The target is SecB from Methylobacillus flagellatus, a bacterial chaperone that holds proteins unfolded for export. The site combines a strand near its N-terminus and the loop leading into it with neighbouring strands and a partly hydrophobic helical face.

Target sequence: MAEEQAAAQEQQPAFGIEKVYVKDLSLEIPHAPQIFIQREAPQVSIELSNATAQLEEGIYEVVVTVTVTSKIADKTVFLVEVAQAGIFQIRNVPQENIDIILGVTCPNIIFPYARETISDVVTRAGFPPVLLNPVNFEALYAQQKQEQAKANGATTH

The binder is a nanobody (VHH), which starts as: QLQLVETGGGLVKPGGSLRLSCVVSGFPFEYFFMAWVRQAPGKELEWVSTIAIFAKATYYEDSVRGRFTISTDNAKNTLYLQMSSLKPEDTAVYYCARPSYSFSSGGVVYDPWGQGTQVTVSS

Predicted structure:
Amino acid sequence: MAEEQAAAQEQQPAFGIEKVYVKDLSLEIPHAPQIFIQREAPQVSIELSNATAQLEEGIYEVVVTVTVTSKIADKTVFLVEVAQAGIFQIRNVPQENIDIILGVTCPNIIFPYARETISDVVTRAGFPPVLLNPVNFEALYAQQKQEQAKANGATTH
Amino acid sequence: QLQLVETGGGLVKPGGSLRLSCVVSGFPFEYFFMAWVRQAPGKELEWVSTIAIFAKATYYEDSVRGRFTISTDNAKNTLYLQMSSLKPEDTAVYYCARPSYSFSSGGVVYDPWGQGTQVTVSS
Repeated sequence: MAEEQAAAQEQQPAFGIEKVYVKDLSLEIPHAPQIFIQREAPQVSIELSNATAQLEEGIYEVVVTVTVTSKIADKTVFLVEVAQAGIFQIRNVPQENIDIILGVTCPNIIFPYARETISDVVTRAGFPPVLLNPVNFEALYAQQKQEQAKANGATTH
Repeated sequence: QLQLVETGGGLVKPGGSLRLSCVVSGFPFEYFFMAWVRQAPGKELEWVSTIAIFAKATYYEDSVRGRFTISTDNAKNTLYLQMSSLKPEDTAVYYCARPSYSFSSGGVVYDPWGQGTQVTVSS
């Protein structure tokens, strides 16, 4: 009892960033050089996903993957994909709080790095920069929880 | 520049109250944990309280539970510690700090942390 209480008092909550890095980066301009003399304005689409992996006790990798596709009609102008990763330590925190930190906090920390990388790569490719809109990771996390709860409820009844 | 500036310390009688403030700049405050730690003369640092700001979760060392309340005003990048029912043993320099974890030492480390504010509880 006394040793357990002392250990619990010494096990204070902690959150740290070990590393932020680009895990994967690709750029394709499949119709160069002719695409550069096209006069039509392209349409840009953005896809986003995230993934989490536990590396060791209390150590996690969070990856936010952003895919930017620019098209004129059905013709791809460019395709950029960045897998922006971070390695985080989360210590002495209940699991429900860990899930929120991994699903919301960590992606919020990582996403600006991905945004800057995409802007840099698109500019280097010879196109006007693409500025990604802010992402509401809290809403995405809540949606994912709701979808998971529906699947679990369907399984039981 | 990372800066943590504590204020609100002072001399107070046993049973009294104080509110400590810590203004934070140089990092995205709301995505981190923030802590209060204290050091009495000639003693080691003692963890007091931590808040996981975004998760809105608070944690307290047993001796202050029920007497101290940690909170934030995220719009002002300010961390608070409301202290009540103060005892002479609460006398210490109080620091706000950002708790991280050192794998090499196997424990919590604070980076950054402030210059501290003195709290003296005496009759």

All structures and outcomes described here are computed predictions, untested by experiment. Numbering runs sequentially along each chain rather than following an antibody scheme.

In the starting design, CDR1 spans the target's Phe15 strand and the helical face, CDR2 lies along that face and over Pro13, and CDR3 reaches across the strands. Each trial modifies the incumbent, the best design so far. Throughout, swapped residues belong to the binder and their contact partners to the target.

## Trial 1: Pro99→Ile

Pro99, in CDR3, forms a main-chain hydrogen bond with the target's Phe15. In this binder, Pro99→Ile is predicted to reduce binding sharply, and the starting design stays. The variant cannot be placed reliably on the target, so its contacts offer no explanation; proline's rigid ring may help shape the loop.

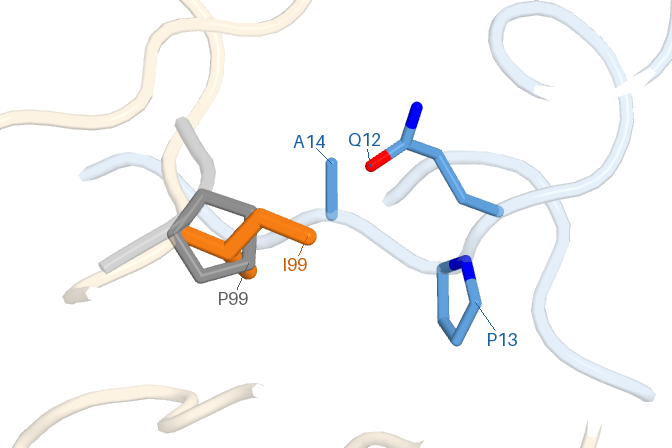
Pro99→Ile near target Gln12, Pro13 and Ala14, with the old side chain in gray, the new in orange and target residues in blue. Each close-up shows one of several predicted models, with close polar atoms joined by dashes; a bond that most other predictions lack is treated as absent in the text.

## Trial 2: Phe103→Arg

Phe103, also in CDR3, rests against the target's Ile59. For Phe103→Arg, the predicted outcome is a gain of affinity, and the swap is carried forward. Arginine retains Ile59, reaches Gln89 and forms a salt bridge with Glu56. Its long hydrocarbon stem and charged tip probably suit a hydrophobic patch bordered by an acid.

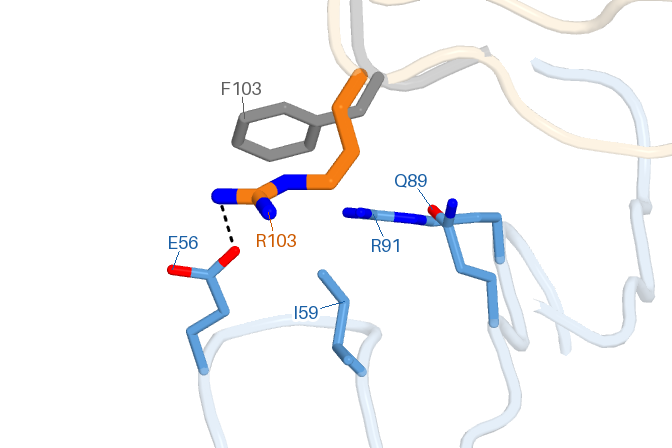
Phe103→Arg with target Glu56, Ile59, Gln89 and Arg91.

## Trial 3: Tyr31→Asp

Tyr31, in CDR1, lies on the target's helical Thr105, Asn108 and Ile109. The Tyr31→Asp variant shows reduced predicted binding and is dropped. Aspartate only grazes these residues, and binder Pro99 loses its bond to Phe15. A negative charge may be costly against this uncharged surface.

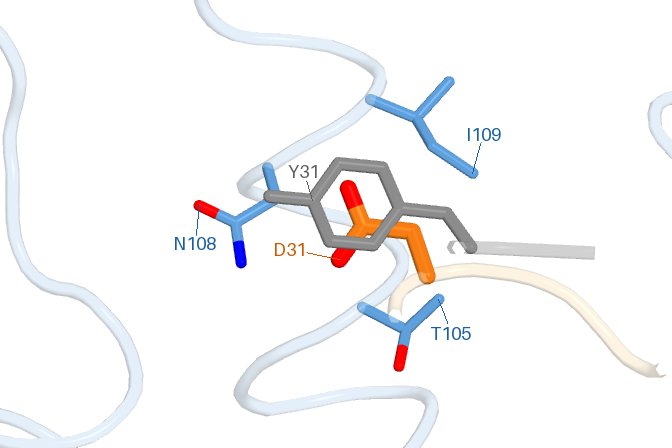
Tyr31→Asp with target Thr105, Asn108 and Ile109.

## Trial 4: Lys56→Trp, Tyr59→Asp, Val108→Ser

In CDR2, Lys56 meets the target's Ala2 and Glu3, while Tyr59 touches Ala7, Pro13 and Pro94 and hydrogen-bonds to Gln5 and Asn97. Val108, in CDR3, covers Gln12 and Ala14. With all three swaps, binding is expected to be far looser than the incumbent's, and none is kept. The binder shifts, Trp56 and Asp59 find no lasting partners, and Ser108 pairs with the backbone of Ala8. Uncovering the prolines may contribute, but the effects cannot be separated.

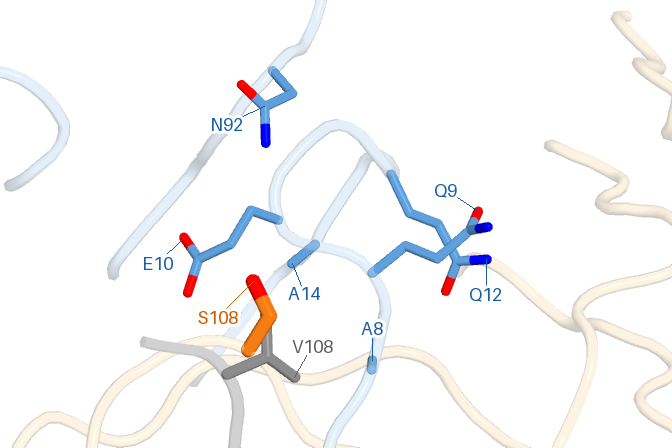
Val108→Ser with target Ala8, Gln12, Ala14 and their neighbours.

## Trial 5: Glu30→Ile

Glu30, in CDR1, has no persistent contact with the target. In this binder, Glu30→Ile does not appreciably alter predicted binding, so the incumbent stands. Isoleucine merely brushes Glu138, and although binder Tyr31 gains hydrogen bonds, position 30 appears peripheral.

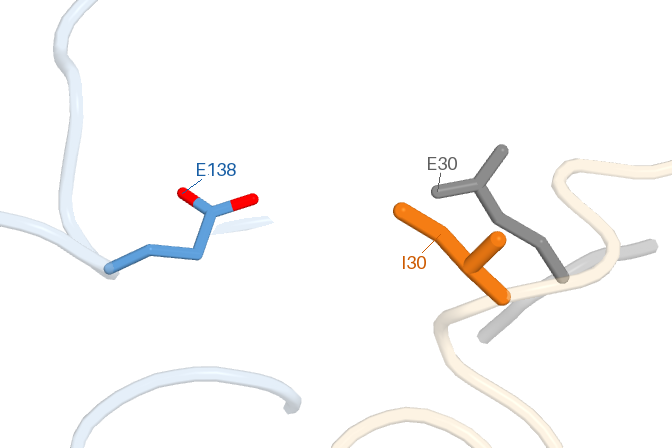
Glu30→Ile with target Glu138.

## Trial 6: Phe54→Leu, Ala55→Val, Ala57→Ile

In CDR2, Phe54 sits on the target's Ile100 and Val104, Ala55 touches Asn97, and Ala57 skims Asn97 and the N-terminal tail. For the three swaps, the predicted outcome is a gain of affinity, and all enter the incumbent. The binder resettles with Leu54 on Val104, Thr105 and Asn108, Val55 on Ile100, Ile101 and Val104, and Ile57 on Asn97. Together, these branched aliphatic side chains probably fit the helix more closely, though this trial cannot credit any one of them.

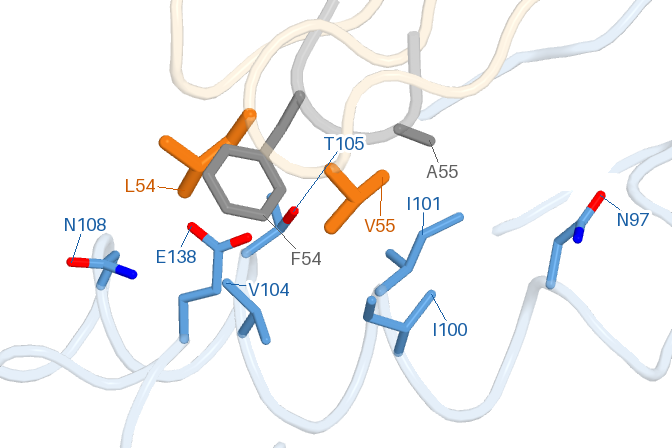
Phe54→Leu and Ala55→Val with target residues including Ile100, Ile101, Val104 and Asn108.

## Trial 7: Tyr59→Phe

Tyr59 covers the target's Pro13 and Pro94 and hydrogen-bonds to Asn97. The Tyr59→Phe variant shows essentially unchanged predicted binding, and tyrosine stays. Phenylalanine keeps both prolines covered without the hydrogen bond, suggesting that the ring matters more than the hydroxyl.

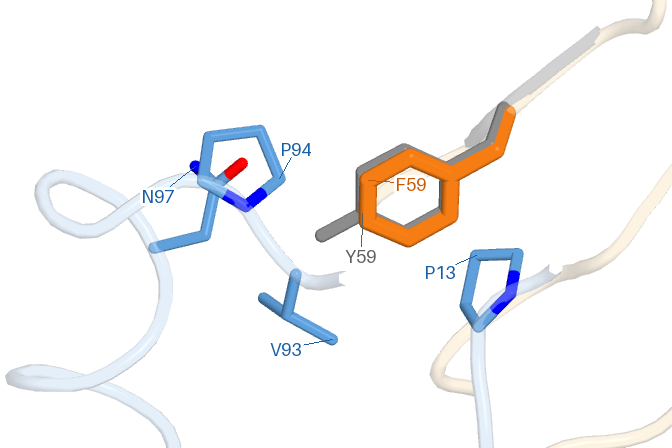
Tyr59→Phe with target Pro13, Val93, Pro94 and Asn97.

## Trial 8: Tyr31→Asn

Tyr31 now leans on the target's Asn108 and Ile109. With Tyr31→Asn, binding is expected to be slightly tighter than the incumbent's, and the swap is adopted. Asparagine hydrogen-bonds to Asn108 and still touches Ile109, while binder Lys56 gains a salt bridge to Glu138. Since the similarly sized aspartate fares worse, a neutral amide, which can donate a hydrogen bond, seems the better match.

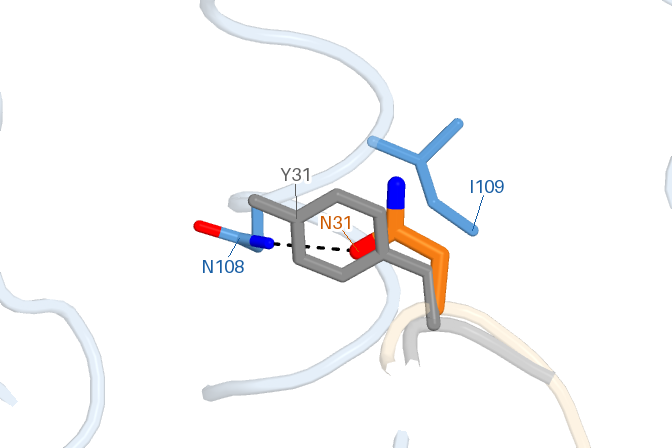
Tyr31→Asn with target Asn108 and Ile109.

## Trial 9: Val108→Phe

Val108 lies against the target's Gln12 and Ala14. In this binder, Val108→Phe leaves modelled binding about the same and is not retained. The ring adds Ala6, Gln9 and Glu10, but binder Arg103 leaves Ile59 and Gln89, and binder Tyr110 loses its hydrogen bond to Gln12. The gains and losses plausibly cancel.

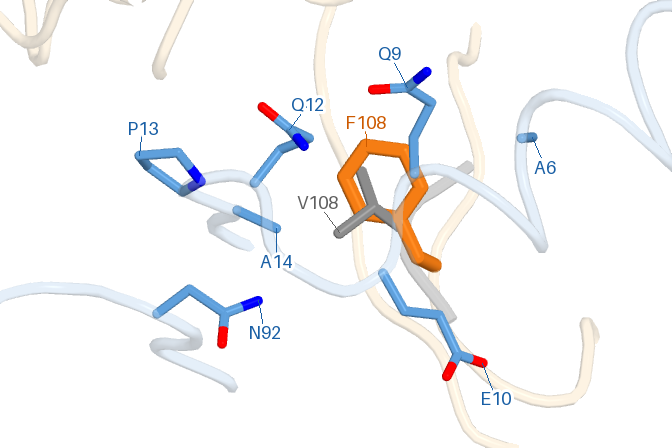
Val108→Phe with target residues including Ala6, Gln9, Glu10, Gln12 and Ala14.

## Trial 10: Tyr59→His

Tyr59 bridges the target's Pro13 and Pro94 while bonding to Asn97. For Tyr59→His, the predicted outcome is a loss of affinity, and the incumbent holds. Histidine keeps only Pro13, probably because its smaller, more polar ring spans the prolines poorly.

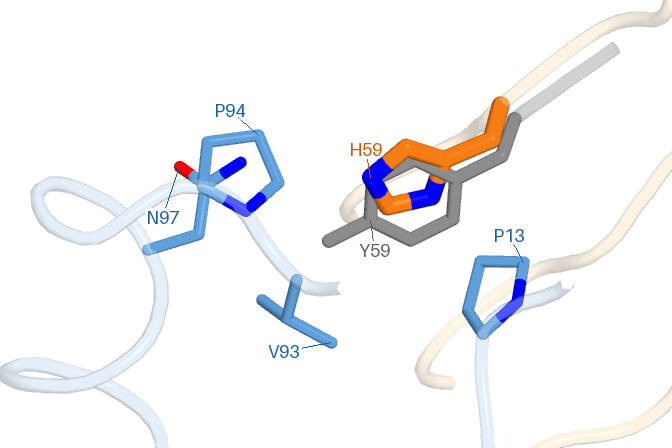
Tyr59→His with target Pro13, Val93, Pro94 and Asn97.

## Trial 11: Tyr59→Leu

Here an aliphatic side chain replaces the tyrosine that meets Pro13, Pro94 and Asn97. The Tyr59→Leu variant shows reduced computed binding and is set aside. Leucine touches both prolines, but the Asn97 bond and binder Arg103's salt bridge disappear. Because phenylalanine manages without that hydrogen bond, the missing flat aromatic face is a likelier cause.

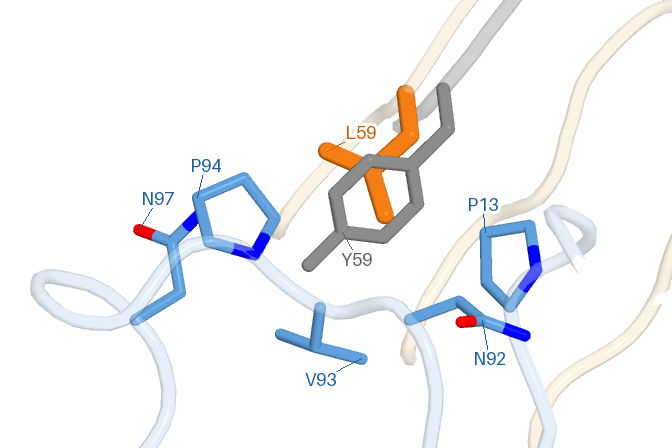
Tyr59→Leu with target Pro13, Asn92, Val93, Pro94 and Asn97.

## Trial 12: Phe33→Val

Phe33, in CDR1, sits among the target's Pro13, Ala14, Phe15, Val93 and Ile101. With Phe33→Val, binding is expected to be far looser than the incumbent's, so phenylalanine remains. Valine reaches only Phe15, presumably leaving much of this hydrophobic pocket empty.

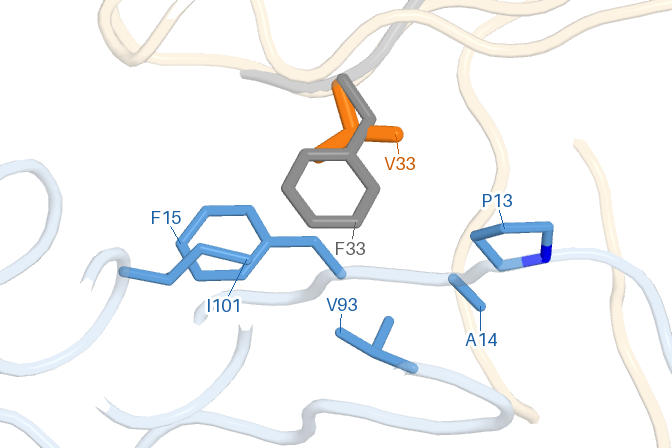
Phe33→Val with target Pro13, Ala14, Phe15, Val93 and Ile101.

## Trial 13: Ser100→Tyr

Ser100, in CDR3, makes only glancing contact with the target's Ala14 and Phe15. In this binder, Ser100→Tyr reduces predicted binding and is discarded. Tyrosine settles on Phe15 and Gly16, but binder Lys56 loses its salt bridge and binder Arg103 leaves Ile59. The added bulk may disturb the fit elsewhere.

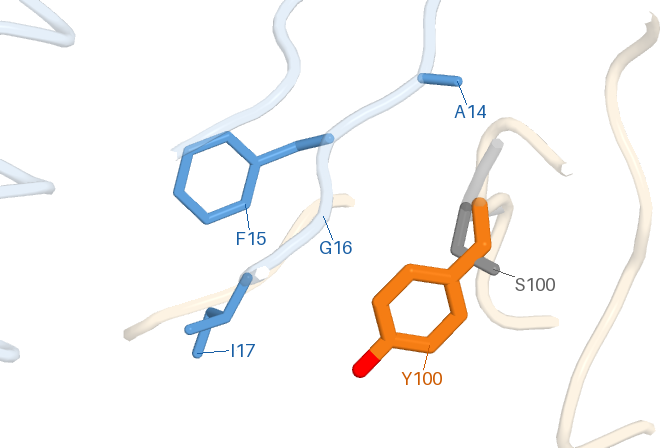
Ser100→Tyr with target Ala14, Phe15, Gly16 and Ile17.

## Trial 14: Tyr101→Glu

Tyr101, in CDR3, lies across the target's Gln89 and Arg91. For Tyr101→Glu, the predicted outcome is a slight loss of affinity, and tyrosine is kept. Glutamate retains Gln89 and forms a salt bridge with Arg91, but the binder shifts and its Arg103 loses Glu56, Ile59 and Gln89. The new charge pair apparently comes at the expense of an existing one.

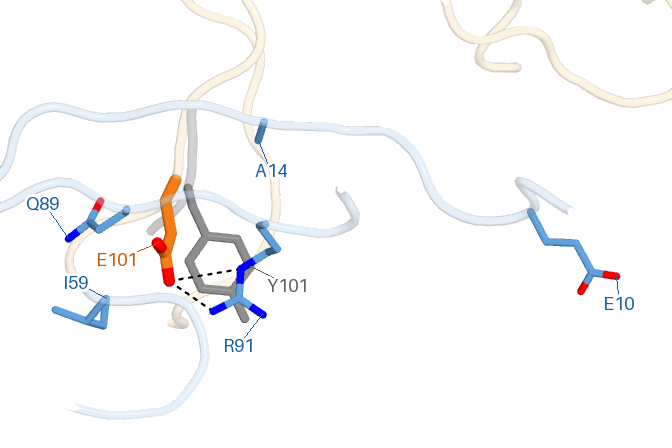
Tyr101→Glu with target residues including Ile59, Gln89 and Arg91.

## Trial 15: Leu54→His, Ile57→His, Gly106→Lys

Leu54 contacts the target's Val104 and Asn108, Ile57 contacts Asn97, and Gly106, in CDR3, grazes Glu10. The triple variant shows reduced predicted binding and is dropped. In a shifted pose, His54 adds a hydrogen bond to Thr105, His57 stays on Asn97, and Lys106 finds no stable partner. Binder Val55 loses Val104, and binder Lys56 its salt bridge. Polar rings may suit this helix less well, although no swap is isolated.

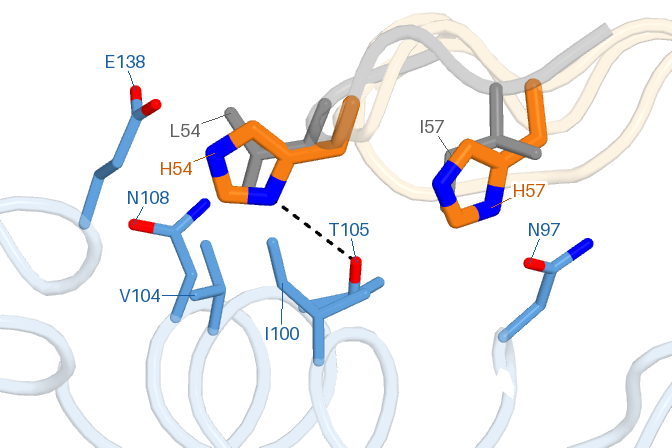
Leu54→His and Ile57→His with target residues including Asn97, Val104, Thr105 and Asn108.

## Trial 16: Leu54→Phe

Leu54, on the target's Val104 and Asn108, returns to its starting identity. With Leu54→Phe, binding is expected to be looser than the incumbent's, and leucine stays. Phenylalanine touches the same residues, but binder Lys56 loses its salt bridge to Glu138. This reversal isolates a benefit of leucine in the present background, perhaps because the larger ring fits less comfortably.

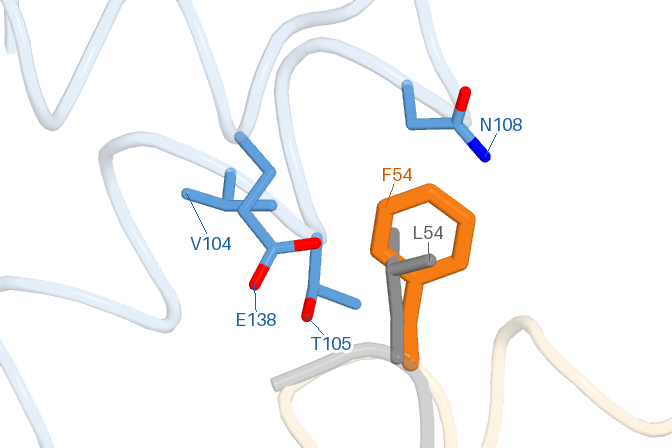
Leu54→Phe with target Val104, Thr105, Asn108 and Glu138.

## Trial 17: Asn31→Phe, Pro99→Glu, Val108→Tyr

Asn31 engages the target's Asn108 and Ile109, Pro99 touches Ala14 and bonds to the Phe15 backbone, and Val108 covers Gln12 and Ala14. In this binder, the three swaps greatly reduce predicted binding, and none is carried forward. The pose moves: Phe31 keeps only Asn108, Glu99 bonds to Gln12 instead, and Tyr108 hydrogen-bonds to Gln9, Gln12 and Asn92. Binder Phe33 loses Pro13 and Ala14, suggesting that the new bonds cannot repay a disturbed core, whichever swap is responsible.

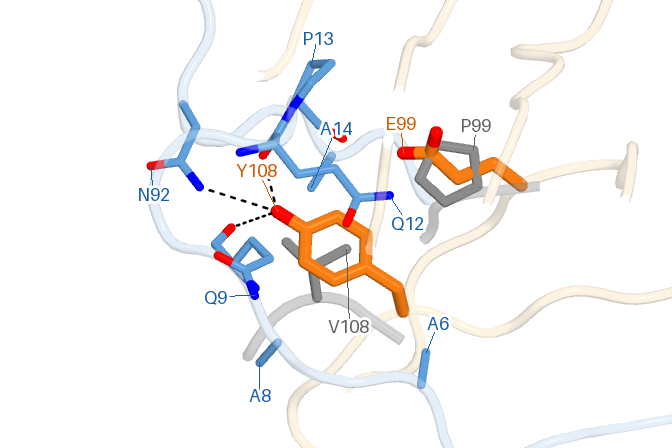
Val108→Tyr and Pro99→Glu with target residues including Gln9, Gln12, Ala14 and Asn92.

## Trial 18: Pro99→Gln

Pro99, which meets the target's Ala14 and the Phe15 backbone, is now changed alone. For Pro99→Gln, the predicted outcome is a loss of affinity, and the incumbent stands. Glutamine hydrogen-bonds to Gln12 and the Pro13 backbone, but the binder shifts, giving up the Phe15 bond and its Arg103 salt bridge. This again suggests that proline holds CDR3 in register with the strand.

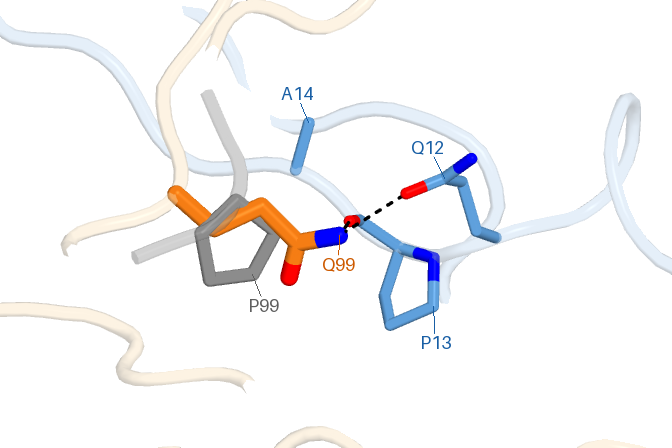
Pro99→Gln with target Gln12, Pro13 and Ala14.

## Trial 19: Tyr59→Thr, Pro99→Val, Gly107→His

Tyr59 contacts the target's Pro13, Pro94 and Asn97, Pro99 contacts Ala14 and Phe15, and Gly107, in CDR3, has no regular partner. This variant shows greatly reduced predicted binding and is rejected. With the binder displaced, Thr59 keeps only Pro13, Val99 keeps only Ala14, and His107 remains unengaged. The result agrees with earlier losses at positions 59 and 99, though each swap's share is unknown.

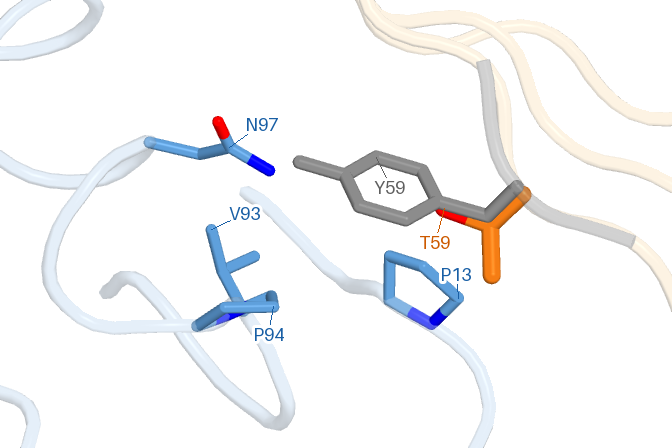
Tyr59→Thr with target Pro13, Val93, Pro94 and Asn97.

## The resulting design

The best design carries Tyr31→Asn, Phe54→Leu, Ala55→Val, Ala57→Ile and Phe103→Arg. It is predicted to bind far better than the starting nanobody, through a confidently modelled interface.

Final sequence: QLQLVETGGGLVKPGGSLRLSCVVSGFPFENFFMAWVRQAPGKELEWVSTIAILVKITYYEDSVRGRFTISTDNAKNTLYLQMSSLKPEDTAVYYCARPSYSRSSGGVVYDPWGQGTQVTVSS

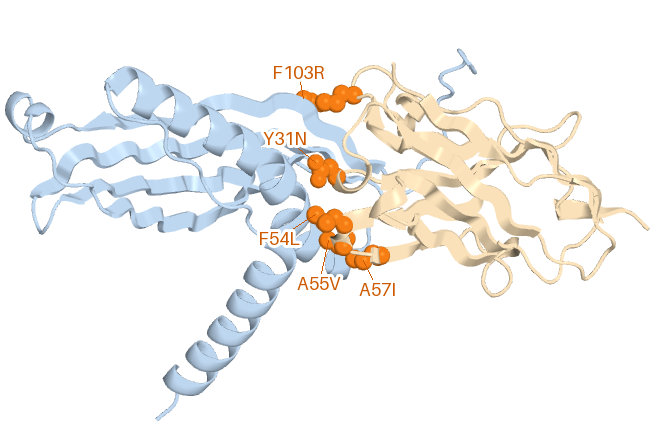
The whole final complex, with the target in pale blue, the binder in pale orange and side chains that differ from the start as orange spheres.

At the centre of the interface, the predictions favor three binder residues present from the start. Phe33 supplies a large hydrophobic ring for the pocket between the target's Pro13, Phe15, Val93 and Ile101. Pro99 pairs with the Phe15 backbone, and every design lacking it fares worse. Position 59 calls for a six-membered aromatic ring over Pro13 and Pro94, with the hydroxyl optional.

Around this core, the predictions favor leucine at binder position 54, with aliphatic residues at 55 and 57 (supported only as part of that group), against the target helix. They also favor arginine at 103 beside the target's Glu56 and Ile59 and, slightly, a neutral amide at 31 facing Asn108. They weigh against acids at binder positions 31 and, mildly, 101, against a bulky ring at 54 or 100, and against shrinking the core aromatics. Extra contacts with the target's N-terminal tail bring no predicted gain in these trials, and new hydrogen bonds or salt bridges seem of little use when they displace established ones.